Target: T9SS C-terminal target domain-containing protein from Chryseotalea sanaruensis

Target sequence: MTNARSLQITPDCDQFNVKVTVDQNNKVVLEVTGLKGKQLLHLVGNKGFAKQNISEEELNNLGKGSYVLIVIDQKGSENFCQKHVDFTIN

Starting nanobody, numbered sequentially: QVQLVEYGGGSVQAGGYLRLSCVASGSILLIYFMGWYRQAPGKERELVASIFDDDGTRYADSVKGRFTISRDNAKNTVYLQMNSLKPEDTAVYYCAALGLREENAIYWGQGTQVTVSS

This is the structural model for those sequences.
């Protein structure tokens, strides 16, 4: 097996950036720059929650916990960039 | 299609160590997340450690400093080194993976028992 990252990562992933902020009302604000393909959002929580293709509406209905949002710029079936960002809902 | 098999579980005394492995097979080029979950009887399954496509790692607070996740892509294997084991670490440990092409699929292994006696 080849390293999946080395097969799927190109230099243009350097422009793909993600920031998440959570305001005092637990509104999750996602800022994505450098997106060139289809945006995919996947969420993993510390209490066993995992959901692929989570919507921004669903991000704003999360229970208390710590989460990692995985943001993918899918430019082709085997061509994608990935970033992951931690946040907490109190 | 991805298949995950866990190895390395067993019984140890408190203060001991174990190394779990999770061997992946199938369509593994598109996996972007792998993690170890555990579930003790009567408790919720919890994420213990995770590793991402960029080798970034995350740990539950209860295991930080004691557990280390790592991966060997040449062997399609993710490891969990568990040191300074405590009775509260007793659980079935499951490997999990998320793959890009199957939007609703979380791949789970069948689990391996870890028992830590005092």
């Amino acid at each position: 097996m080849t390293n999946a990252r080395s097969l799927q990562i190109t230099p243009d992933c350097d422009q793909f950036n993600v920031k998440v902020t959570v305001d005092q009302n637990n509104k999750v604000v996602l800022e994505v720059t450098g997106l060139k393909g289809k945006q995919l959002l996947h969420l993993v929580g510390n209490k066993g929650f995992a959901k692929q293709n989570i919507s921004e509406e669903e991000l704003n209905n999360l229970g208390k916990g710590s989460y990692v949002l995985i943001v993918i710029d899918q430019k082709g079936s085997e061509n994608f960039c990935q970033k992951h960002v931690d946040f907490t809902i109190n | 299609q991805v298949q995950l098999v866990e190895y390395g579980g067993g019984s140890v005394q408190a203060g001991g160590y174990l190394r779990l492995s999770c061997v992946a097979s199938g369509s593994i080029l598109l996996i972007y997340f792998m993690g170890w979950y555990r579930q003790a009887p009567g408790k919720e399954r919890e994420l213990v450690a995770s590793i991402f496509d960029d080798d970034g790692t995350r740990y539950a607070d209860s295991v930080k400093g004691r557990f280390t996740i790592s991966r060997d892509n040449a062997k399609n294997t993710v490891y969990l080194q568990m040191n300074s084991l405590k009775p509260e670490d007793t659980a079935v440990y499951y490997c999990a993976a998320l793959g890009l092409r199957e939007e609703n699929a979380i791949y789970w292994g069948q689990g391996t028992q870890v028992t830590v006696s005092s």

All structures and binding outcomes here are computed predictions, not measurements.

## Variant 1

What does I to L at position 106, in the binder's CDR3, do?

Prediction: The edit is advantageous. L106 keeps isoleucine's contact with target A50 and adds packing and a backbone hydrogen bond to target Q52 as the pose shifts. Leucine's different branching may fit better. This becomes the template, the best design so far.

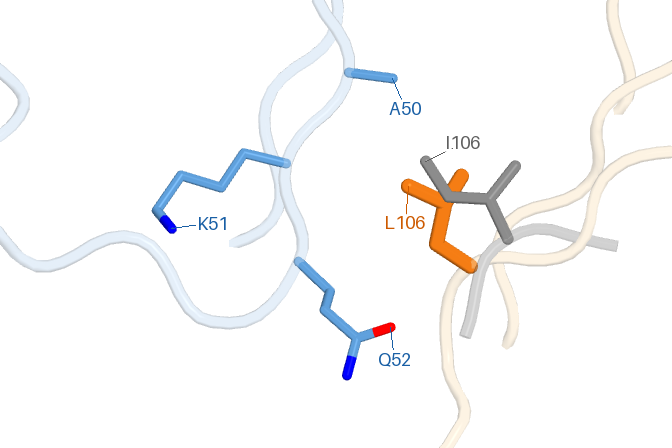
I to L at position 106 near target A50, K51 and Q52, with the old side chain gray, the new orange and the target blue. Only one of the repeated predictions is pictured each time, with dashes for its possible hydrogen bonds; the description keeps to bonds found in a majority of the models.

## Variant 2

How does L to P at position 100, also in CDR3, fare?

Prediction: Binding becomes more likely. Leucine lies against target I72, F80 and Q82, whereas proline only grazes target Q52. The pose shifts, however, and binder Y32 reaches target H42 and I72, so a stiffer loop may seat its neighbors better. The template takes P100.

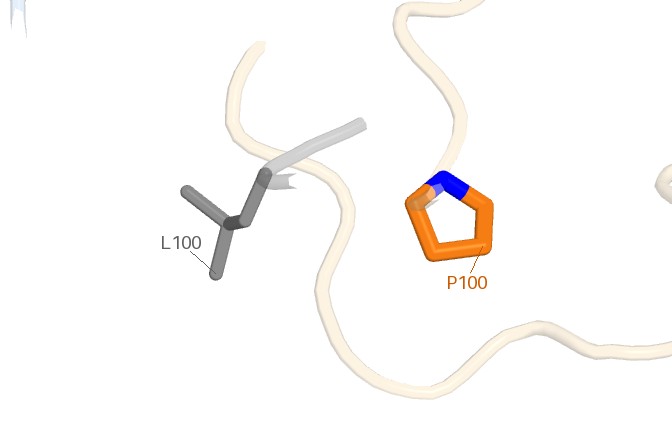
L to P at position 100, with the old binder overlaid on the new pose.

## Variant 3

What follows from L to S at position 30, in CDR1?

Prediction: The edit is severely damaging. Both residues touch target F80, though small, polar serine presumably covers the ring less well. Binder E44 also loses contact with target K47. L30 stays.

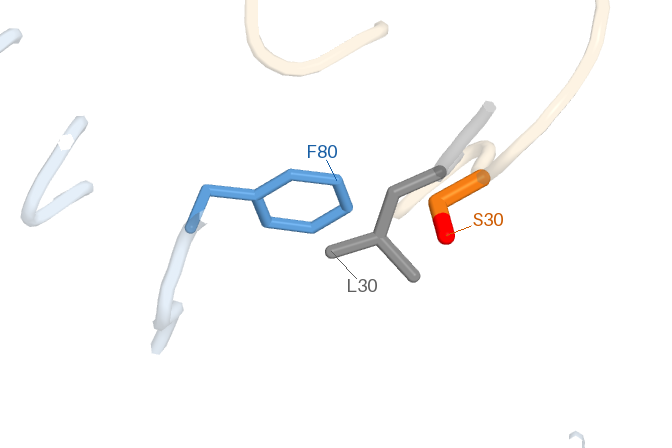
L to S at position 30 near target F80, with the old binder overlaid on the new pose.

## Variant 4

What is the effect of R to L at position 58, in CDR2?

Prediction: This variant is far less likely to bind. Arginine forms a salt bridge with target D86 and a hydrogen bond with target H84. Leucine can make neither, and the model finds no reliable pose. This template appears to depend on those bonds and keeps R58.

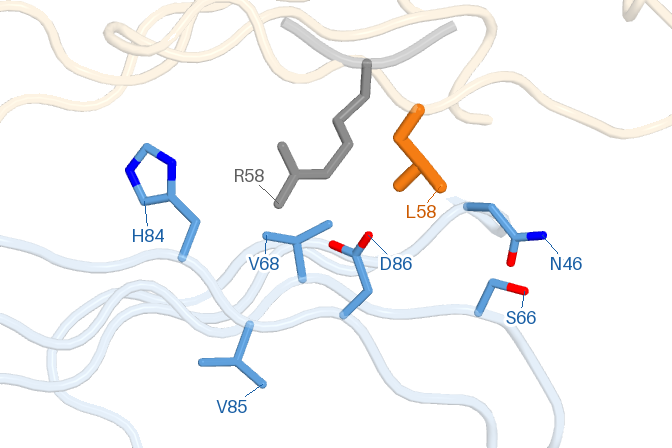
R to L at position 58 near target V68, H84 and D86.

## Variant 5

What happens with Y to S at position 32 and F to Y at position 33, in CDR1, plus R to F at position 58?

Prediction: The combination is very damaging and is dropped. Y32's ring on target H42, I70 and I72 goes, as does R58's salt bridge, while the ring contacting target V44 gains a hydroxyl. No dependable pose emerges, and no single edit can be blamed.

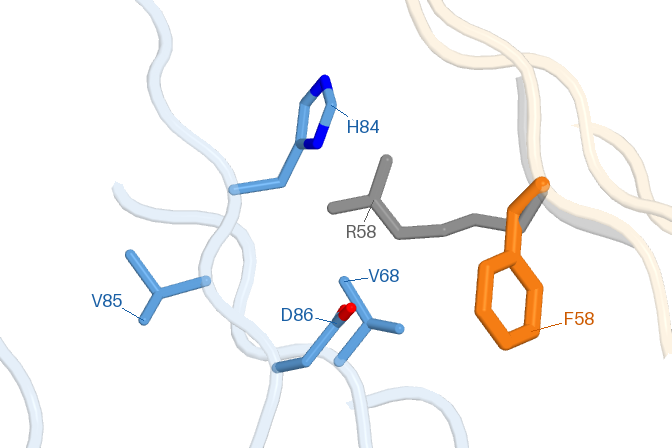
R to F at position 58 near target V68, H84 and D86, overlaid on the earlier pose.

## Variant 6

How do R to H at position 58 and P to A at position 100 fare together?

Prediction: Binding is much less likely, so the template stands. Histidine, shorter and mostly uncharged, only brushes target D86, and both R58 and binder D54 lose their hydrogen bonds to target H84. Alanine grazes target Q52 as proline does, but may loosen the loop.

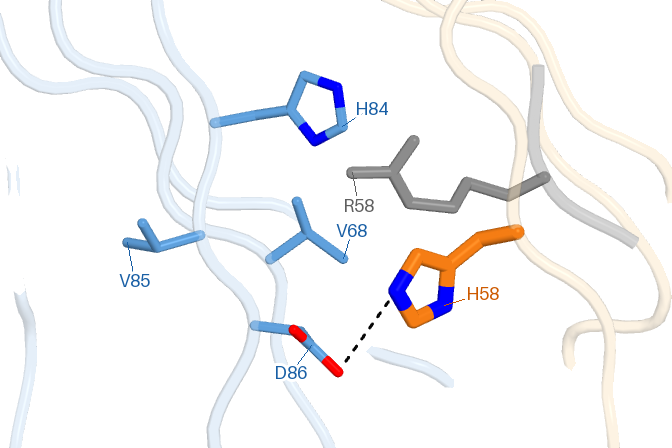
R to H at position 58 near target V68, H84 and D86.

## Variant 7

What does L to F at position 106 do?

Prediction: It is strongly damaging. The ring keeps target A50 and trades target G48 for V44. The pose shifts, separating binder Y32, E44 and W108 from target I70, K47 and G48, respectively. Phenylalanine may be too bulky, and L106 remains.

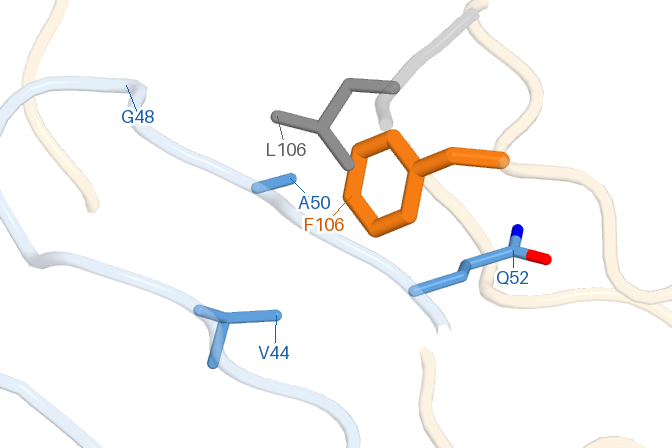
L to F at position 106 near target V44, G48, A50 and Q52.

## Variant 8

What comes of F to I at position 52 with D to E at position 53, both in CDR2?

Prediction: The pair makes binding far less likely and is discarded. In the template, F52 spans target V68, I70 and H84, and D53 hydrogen-bonds to target Q82. The variant cannot be placed reliably; the lost ring or the longer acid could be responsible.

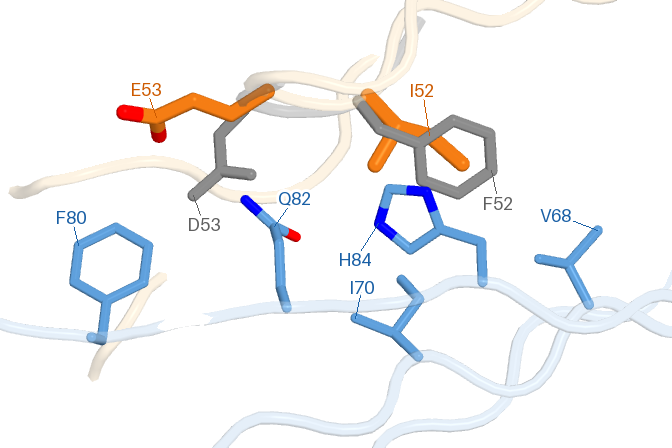
F to I at position 52 and D to E at position 53 near target V68, I70, Q82 and H84.

## Variant 9

How does F to V at position 33 affect the design?

Prediction: The damage is large. F33 rests on target V44, and valine leaves the pose uncertain. Though also hydrophobic, it is probably too short to fill the space. F33 stays.

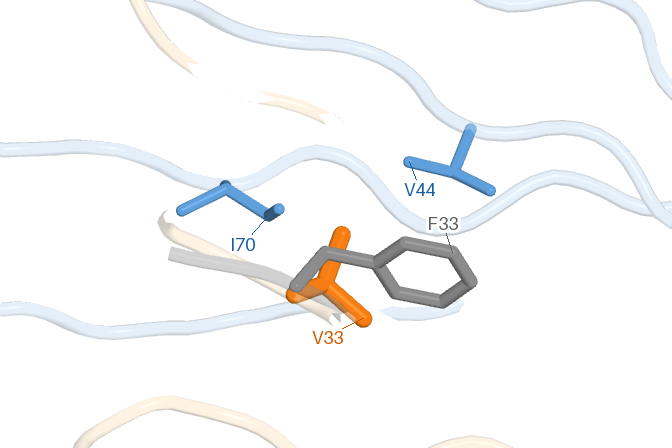
F to V at position 33 near target V44 and I70, overlaid on the earlier pose.

## Variant 10

What about F to I at position 52, D to N at position 53 and L to Y at position 106?

Prediction: Together they are severely damaging, and none carries forward. No trustworthy pose remains. Binder 52 loses its ring, 53 loses its charge beside target Q82, and 106 gains bulk by target G48 and A50. That bulk echoes variant 7, but the effects cannot be separated.

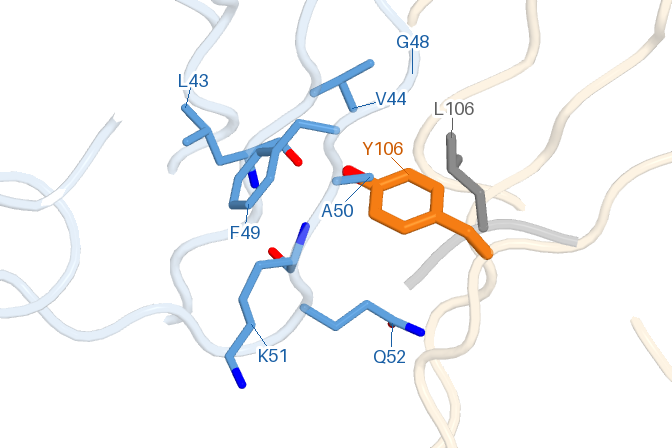
L to Y at position 106 near target V44, G48 and A50, overlaid on the earlier pose.

## Variant 11

What does L to P at position 106 do?

Prediction: The model rates binding much less likely. Leucine covers target G48 and A50, while proline yields no settled pose, perhaps because it reaches less far and constrains the backbone. The template keeps leucine.

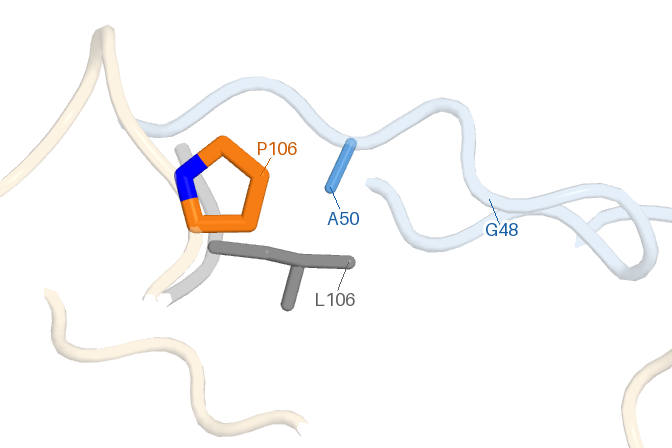
L to P at position 106 near target G48 and A50, overlaid on the earlier pose.

## Variant 12

How do F to S at position 52 and D to T at position 54, in CDR2, fare?

Prediction: They are highly damaging and are set aside. The template's ring on target V68, I70 and H84 goes, along with the aspartate bonded to H84, and the pose becomes unreliable. Serine plausibly leaves that largely hydrophobic patch uncovered, though threonine may contribute.

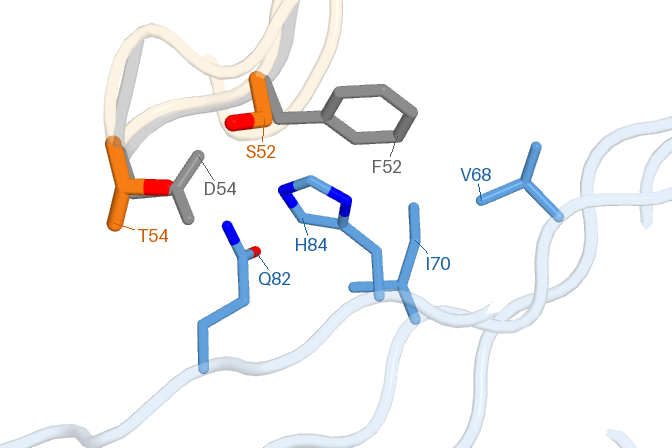
F to S at position 52 and D to T at position 54 near target V68, I70, Q82 and H84, overlaid on the earlier pose.

## Variant 13

What follows from D to N at position 54 with E to S at position 102, in CDR3?

Prediction: The pair is tolerated, with little net change. Binder 54 swaps its hydrogen bond to target H84 for contact with target Q82. S102 hydrogen-bonds to target Q52, which glutamate only skims. Gains and losses may cancel, and the template is unchanged.

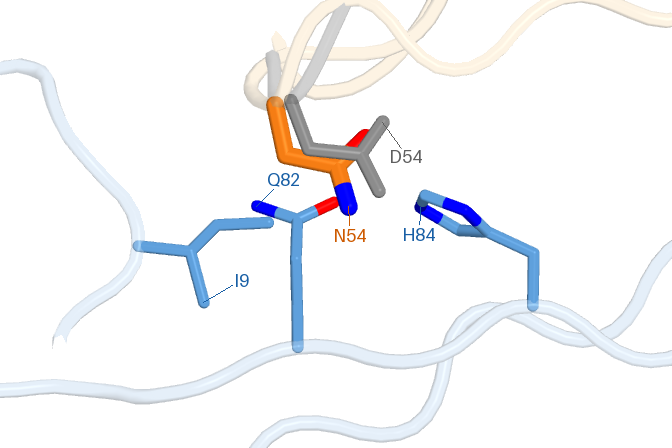
D to N at position 54 near target Q82 and H84.

## Variant 14

What happens with I to F at position 31, in CDR1, and D to N at positions 53 and 54?

Prediction: The set is advantageous. Neither residue at 31 touches the target steadily, and N53 gives up aspartate's hydrogen bond to target Q82. N54, whose amide can donate a hydrogen bond, leaves target H84 for the Q82 backbone. Binder Y32 and R45 also gain hydrogen bonds, to target Q82 and K47 respectively. No edit earns sole credit, and all three enter the template.

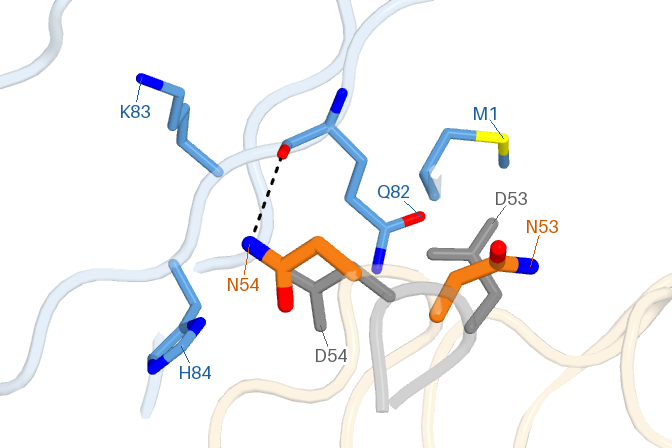
D to N at positions 53 and 54 near target Q82, K83 and H84.

## Variant 15

How does R to L at position 58 fare alongside R to G at position 101, in CDR3?

Prediction: This variant is more likely to bind. L58 exchanges the salt bridge for packing against target V68, H84 and D86. Binder 101 loses its backbone hydrogen bond to target Q52, but G99, E102 and E103 each gain one, perhaps because glycine frees the loop. The contrast with variant 4 suggests that L58 depends on G101, the edits from variant 14, or both. The template adopts the pair.

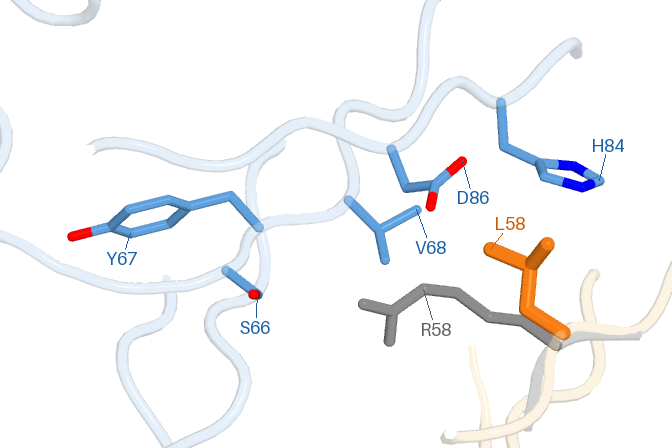
R to L at position 58 near target V68, H84 and D86.

## Variant 16

What is the effect of F to H at position 52?

Prediction: It is severely damaging. Phenylalanine's contacts with target V68, I70 and H84 give way to an uncertain pose. A smaller, more polar ring apparently suits this patch poorly, so F52 stays.

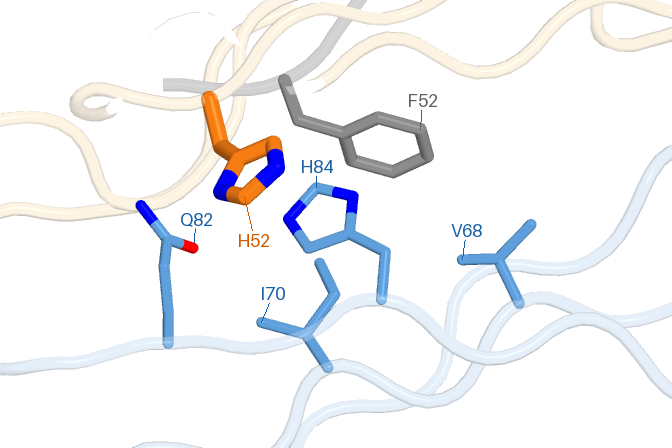
F to H at position 52 near target V68, I70, Q82 and H84.

## Variant 17

What does Y to E at position 32 do?

Prediction: Binding is far less likely. Tyrosine nestles against target H42, Q52 and I72, with a backbone hydrogen bond to target Q82. Glutamate gives no credible pose, probably because a flexible, charged chain cannot replace the ring's broad surface. Y32 remains.

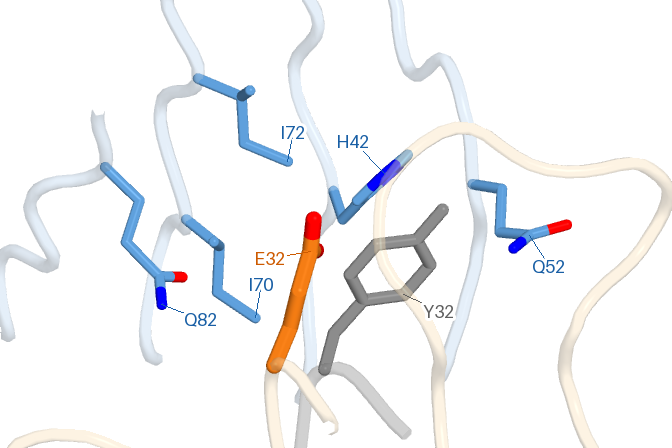
Y to E at position 32 near target H42, Q52, I72 and Q82.

## Variant 18

How does E to P at position 102 fare?

Prediction: The edit is tolerated, leaving the outlook about the same. The backbone hydrogen bond to target Q52 survives, suggesting that this side chain matters little, although binder Y32 loses its Q52 contact. The template keeps E102.

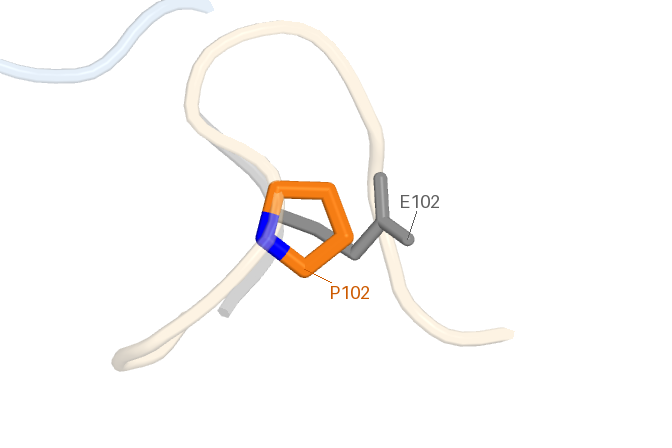
E to P at position 102.

## What the predictions favor

Variant 15 is the best design, with a confidently modeled interface, and is predicted to be far more likely to bind than the start. It carries F31, N53, N54, L58, P100, G101 and L106.

Final sequence: QVQLVEYGGGSVQAGGYLRLSCVASGSILLFYFMGWYRQAPGKERELVASIFNNDGTLYADSVKGRFTISRDNAKNTVYLQMNSLKPEDTAVYYCAALGPGEENALYWGQGTQVTVSS

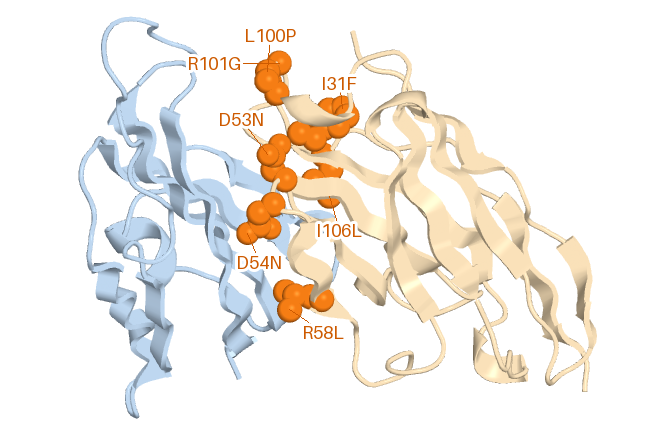
The final complex, with the target pale blue, the binder pale orange and changed side chains as orange spheres.

The predictions favor large, greasy side chains against the target's strands: binder Y32 on target H42, Q52 and I72, binder F33 on target V44, and binder F52 on target V68, I70 and H84. Leucine is preferred at binder 30, and at 106 over target V44, G48 and A50.

Hydrogen bonds surround this core. The CDR3 backbone engages target Q52, binder N54 meets the backbone of target Q82, and framework Y37, R45 and L47 hold the target from G45 to K47. Binder 58 favors arginine against target D86 in the earlier template, with leucine succeeding only alongside other edits.

The model argues against smaller or more polar replacements at binder 30, 32, 33 and 52, and against aromatics or proline at 106.